The target was a DUF3168 domain-containing protein from Acetobacteraceae.

Target sequence: MRRNLMVLTLLAALPAEAVANTAFCGALRQVVAAAESRFDSLPLARHAIPGSLEERRGVMQSASGQPHGVLYAVMFRHDARQQPNPVRERFAALQREIGQCLTEASTLGVTEGQGGALARWQTPYAVVGLRRADGGQELADSQIELSVASRW

Starting minibinder: DYDKYLFIYVSPAENPATVPLNGKTVKSIKPDSKKITVVQKGDKLDISLTDNDPIPKLIIVEFA

Every structure and binding outcome below was computed rather than measured.

The first candidate was E14D+T50S. Binder loop residue E14 lay against target A63 and hydrogen-bonded to its backbone and to S64, while T50 had no lasting contact. The pair was predicted to spare affinity, and the baseline stayed. D14 still touched A63 but lost the hydrogen bonds, which suggested that they contributed little.

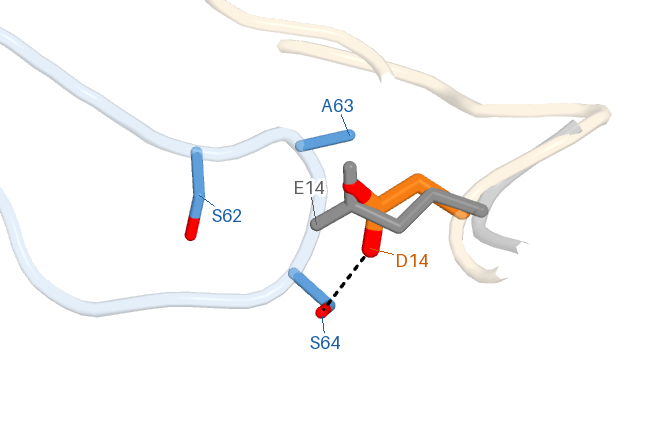
E14D beside target S62, A63 and S64, with the old side chain gray, the new one orange and target residues blue. Each close-up shows one of several predicted models, with close polar atoms joined by dashes; only those that persist from model to model count as bonds in the text.

E14G+D53E changed E14 again, along with binder D53, which rested on target G113 and Q114 and hydrogen-bonded to the Q114 backbone. Predicted binding remained comparable, and neither replacement was kept. G14 left the interface, again suggesting a dispensable side chain. The longer E53 preserved the bond to Q114, and binder Y2 picked up target F39.

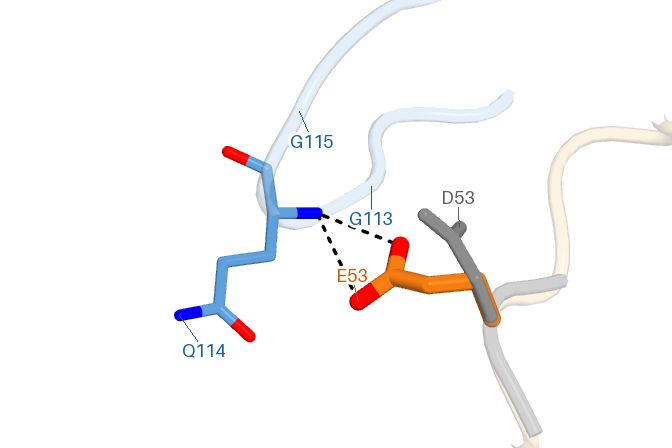
D53E beside target G113, Q114 and G115.

In F7L+I55Q, binder F7 had sat among target R56, M60, V70 and Y72, and binder I55 against T111 to G113, G116, A117 and R131. The pair pushed predicted binding downward and was dropped. L7 kept its backbone pairing but packed only against Y72, while Q55 traded much of the packing for hydrogen bonds to target backbone. Lost nonpolar contact at either position could have been responsible.

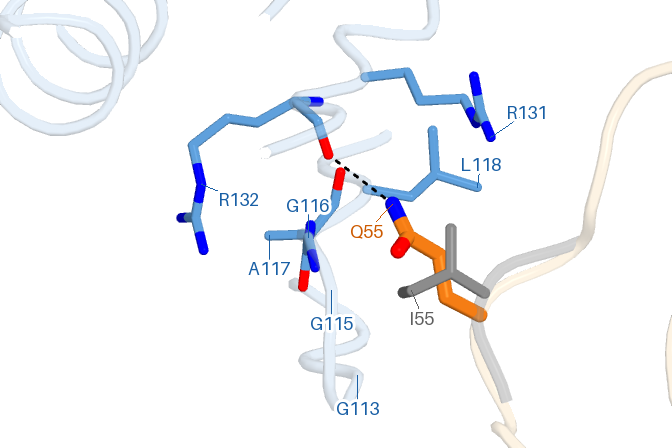
I55Q near target G116, A117, R131 and R132.

V10I+D32E altered binder V10, a first-strand residue without stable target contact, and D32, which formed a salt bridge with target R131. The candidate outperformed the baseline in the prediction and replaced it. I10 reached target A63, as did binder I8, and the binder Y9 backbone now hydrogen-bonded to A63. E32 kept the bridge despite nearby acidic target E145. The longer strand pairing plausibly helped, though neither replacement was tested alone.

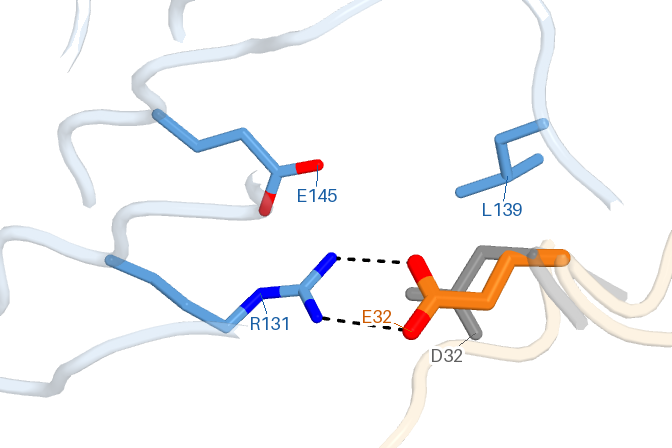
D32E with target R131, L139 and E145.

Next came Y5D+K35D. Binder Y5 leaned on and hydrogen-bonded to target R56, while K35 only grazed target Q137 and E138. Of the two designs, the better predicted binder was the baseline, by far. D5 formed a salt bridge with R56 and D35 made no lasting contact, but the binder lost packing at target G58, V59 and A63. Charge pairing seemed a poor substitute for an aromatic face, although K35D may have shared the cost.

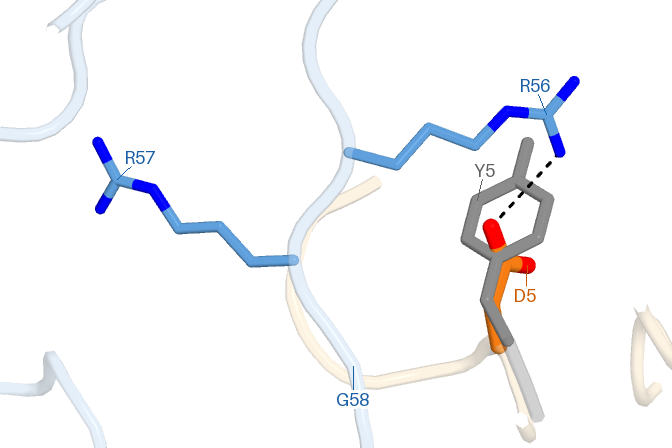
Y5D beside target R56, R57 and G58.

F7W+I10M replaced the binder ring lying among target R56, M60, V70 and Y72, and the isoleucine on target A63. In the calculation it appeared neutral, and it was not kept. W7 added target R57 and G58, and M10 held A63, but binder Y9 and I55 lost target R131. The site apparently accommodated a larger ring, with gains and losses perhaps cancelling.

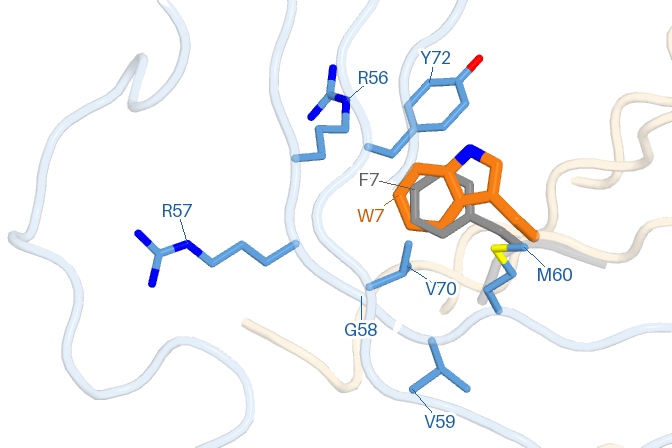
F7W among target R56, M60, V70 and Y72.

Y5W alone replaced the binder tyrosine that packed against and hydrogen-bonded to target R56. It boosted predicted affinity and became the baseline. W5 kept the R56 packing and the backbone pairing with target V59, and binder K35 settled against target E138. The side-chain hydrogen bond was gone, so a broad ring against the arginine probably mattered more than a polar partner for it.

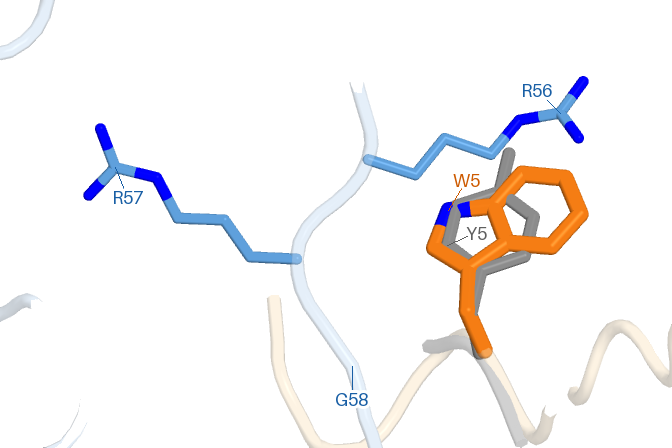
Y5W beside target R56, R57 and G58.

In L6A+E14Y, binder L6 had covered target V59 and Q61, and E14 had hydrogen-bonded along target S62 to S64. Modelled binding deteriorated sharply, and the baseline stayed. A6 scarcely reached its partners, Y14 found none, and neighbouring binder F7 and I8 lost target M60 and A63, respectively. Since glycine had been tolerated at position 14, the missing leucine was a plausible cause, but the bulky tyrosine could not be excluded.

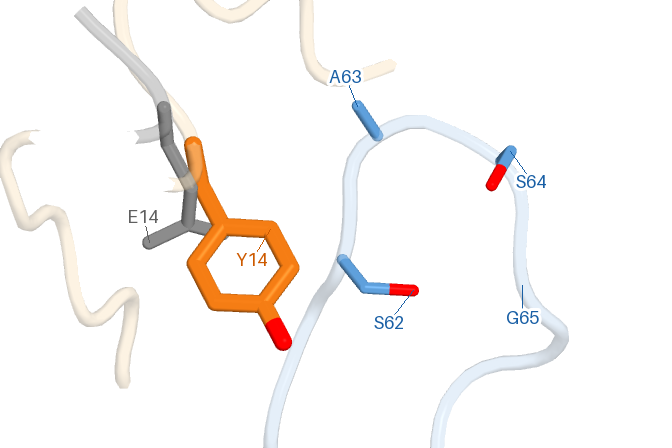
E14Y near target S62, A63, S64 and G65.

Y2F+L58A changed binder Y2, which touched target R38 and G58, and L58, which lay on target Y72. It moved predicted binding downward and was discarded. F2 sat on target V59 instead, and A58 left Y72 and merely brushed R131. Either the shifted ring or the shortened side chain might have explained the decline.

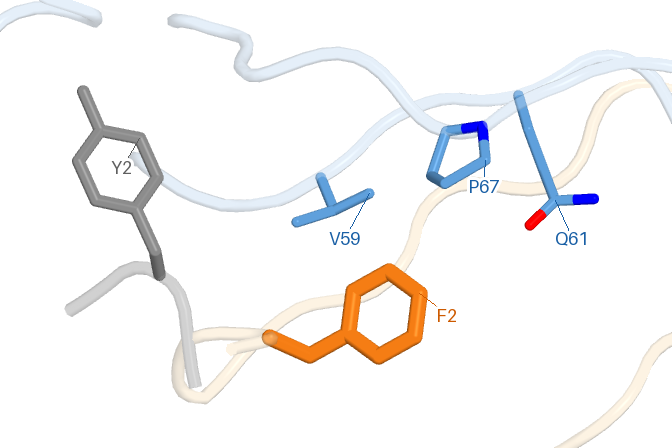
Y2F near target V59, Q61 and P67, with the old binder laid onto the new pose.

N22F changed a binder loop residue with no persistent target contact. The candidate was predicted to underperform the baseline and was dropped. F22 only skimmed target Q61 and P67, while binder L6, F7 and I8 lost packing on target Q61, M60 and A63, respectively. The ring seemed to unsettle the first strand while offering little in return.

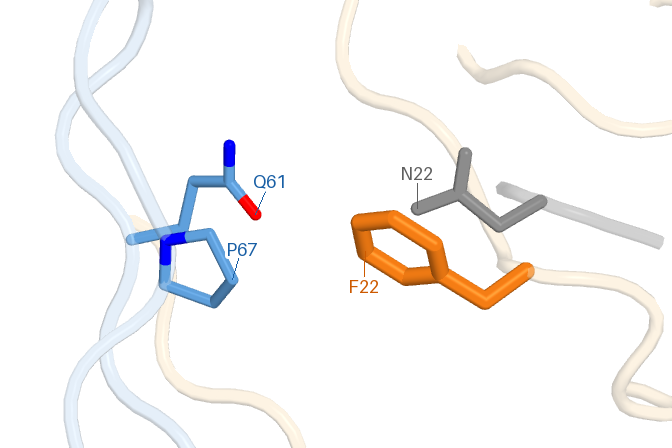
N22F near target Q61 and P67.

Y2I+S33N replaced the binder tyrosine on target R38 and G58 and the serine hydrogen-bonded to target E138. Between baseline and candidate, the prediction favored the baseline. I2 retained only G58, N33 lost E138, and the backbone bond from binder Y9 to target A63 disappeared. Both original side chains may have helped seat the binder, but their effects were not separated.

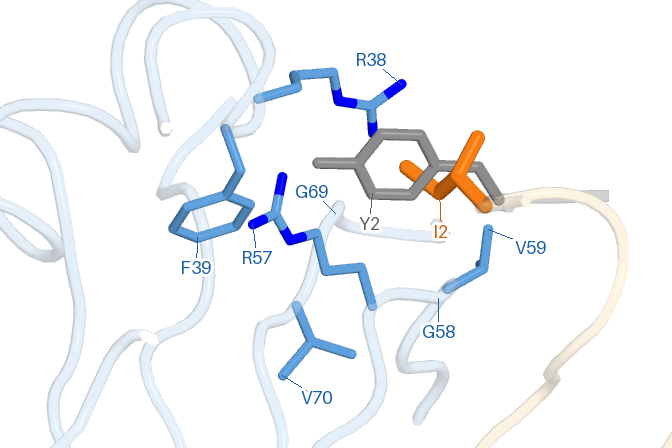
Y2I near target R38, F39, G58 and V59.

In E14D+I55F, binder E14 had engaged target S62 to S64, and I55 had lain across target T111 to G113, G116, A117 and R131. The pair appeared to boost computed binding and became the baseline. D14 held only S64, while F55 spread over target G115 to A117 and R131 to A133. A flat ring likely suited the backbone exposed by these glycines and alanines. The earlier neutral candidate containing E14D hinted at F55 as the source, without isolating it.

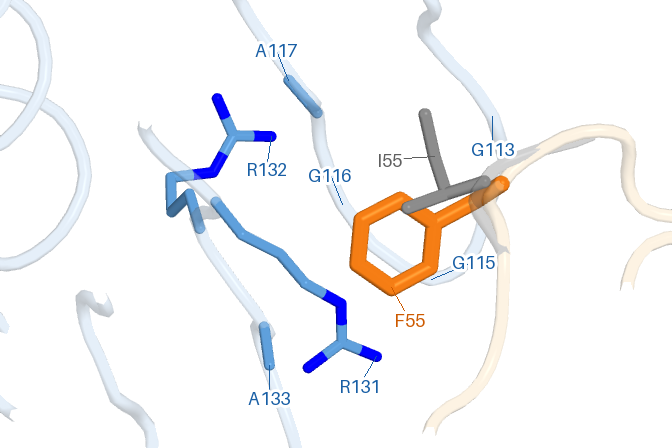
I55F among target G115 to A117 and R131 to A133.

F55N+P56D replaced that ring and binder P56, which rested on target L118 and hydrogen-bonded through its backbone to R131. The pair severely compromised predicted affinity and was rejected. N55 hydrogen-bonded to the backbone of target T111 and G116 but packed only on T111, and D56 kept the R131 bond but lost L118. As with Q55, polar bonds seemed unable to replace nonpolar packing, and losing proline may also have loosened the loop.

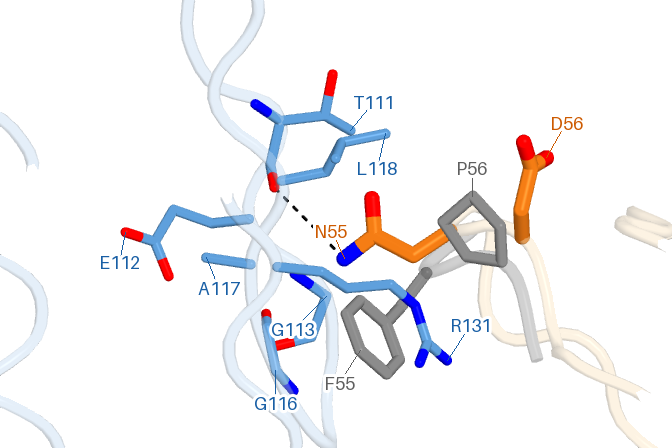
F55N+P56D near target T111, G116, L118 and R131.

E32Y+L58V changed binder E32, which bridged to target R131 and touched L139, and L58, which met target Y72. Predicted binding deteriorated, so the baseline stood. Y32 only grazed L139, V58 touched R131 instead of Y72, and binder Y9 lost R131. The missing salt bridge was a reasonable suspect, though the pair left this unresolved.

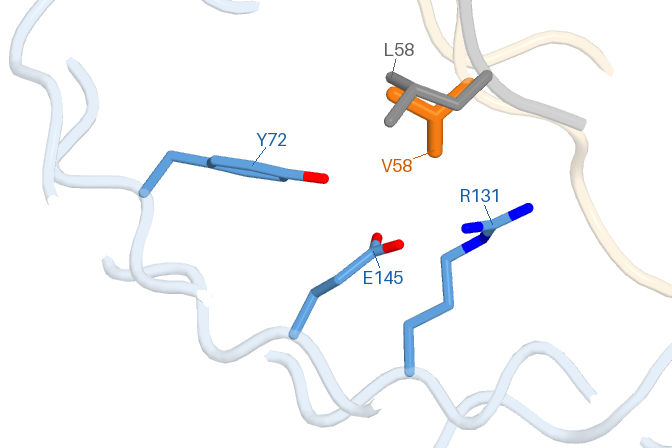
L58V with target Y72, R131 and E145.

I8V+L58E altered binder I8, on target A63, and again L58, on target Y72. It left predicted binding about where it was and was not adopted. V8 kept A63, while E58 lost Y72 and sat near the like charge of target E145. The contacts did not explain this tolerance, but it suggested that losing Y72 had not by itself caused the earlier declines involving position 58.

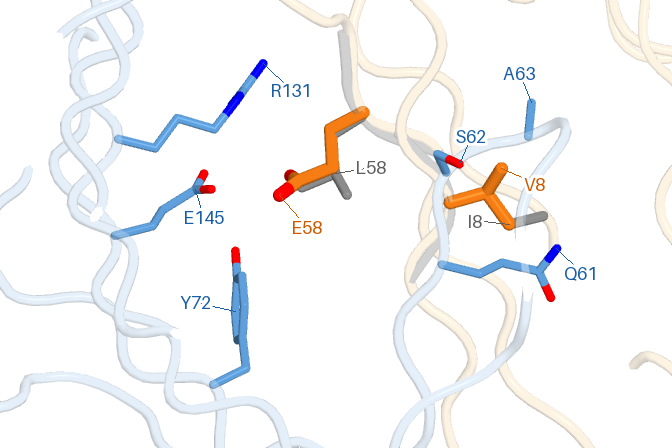
I8V+L58E near target A63, Y72, R131 and E145.

D53A replaced the binder aspartate that lay on target G113 and Q114 and hydrogen-bonded to the Q114 and G115 backbone. The candidate underperformed the baseline in the model and was set aside. A53 hardly reached Q114, and binder F55 slid from target R131 to A133 toward G113. The carboxylate probably anchored the loop, consistent with the earlier tolerance of glutamate.

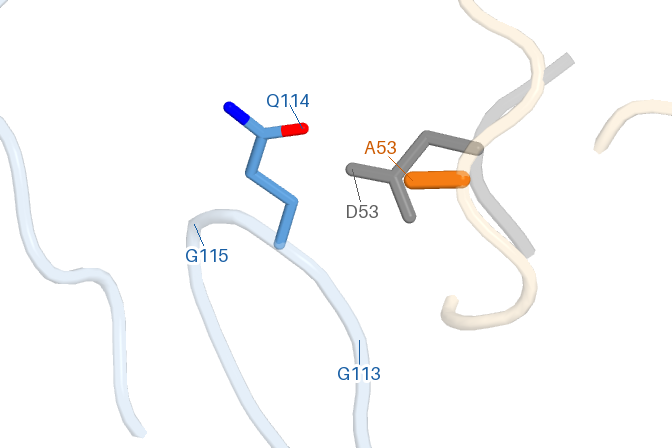
D53A beside target G113, Q114 and G115.

In Y9Q+E32G, binder Y9 had packed against target M60 and R131, and E32 had contacted R131 and L139. The stronger predicted binder of the two designs was the baseline. Q9 kept its backbone pairing with target Q61 and A63 but lost the ring's packing, and G32 could form no salt bridge. Both replacements withdrew contact from R131, so either may have contributed.

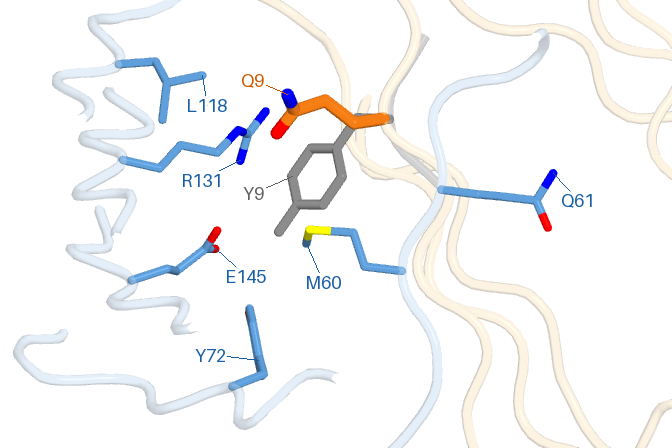
Y9Q near target M60, Q61 and R131.

The best design carried Y5W+V10I+E14D+D32E+I55F and was predicted to bind far better than the start, with a confidently modelled interface.

Final sequence: DYDKWLFIYISPADNPATVPLNGKTVKSIKPESKKITVVQKGDKLDISLTDNDPFPKLIIVEFA

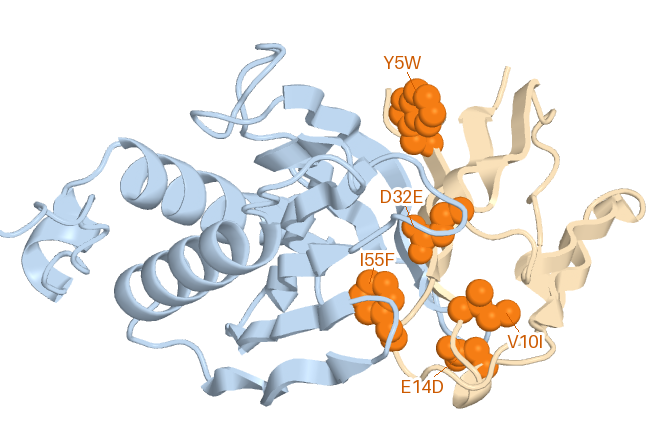
The whole final complex, with the target pale blue, the binder pale orange and side chains that differ from the start as orange spheres.

Overall, the predictions favored a binder strand whose backbone at positions 5, 7 and 9 paired with target V59, Q61 and A63. Those positions did best with aromatic side chains: tryptophan at 5 against target R56, phenylalanine or tryptophan at 7 over M60, V70 and Y72, and tyrosine at 9 on M60 and R131. Aliphatic residues at binder positions 6, 8 and 10 added packing on target V59 and A63.

In the binder's loops, the favored designs had an acid at 53 for the target backbone around Q114, phenylalanine at 55 on the neighbouring glycine-rich surface, proline at 56 on L118, and an acid at 32 for R131. They also retained binder Y2 and S33, whereas positions 14 and 58 tolerated some change.

The predictions argued against trading the packing residues at binder positions 5, 6, 7, 9, 55 and 56 for smaller or polar ones, even when new hydrogen bonds or salt bridges formed, and against phenylalanine at 22. Only Y5W, N22F and D53A were tested alone, so the other preferences remained inferences from paired replacements.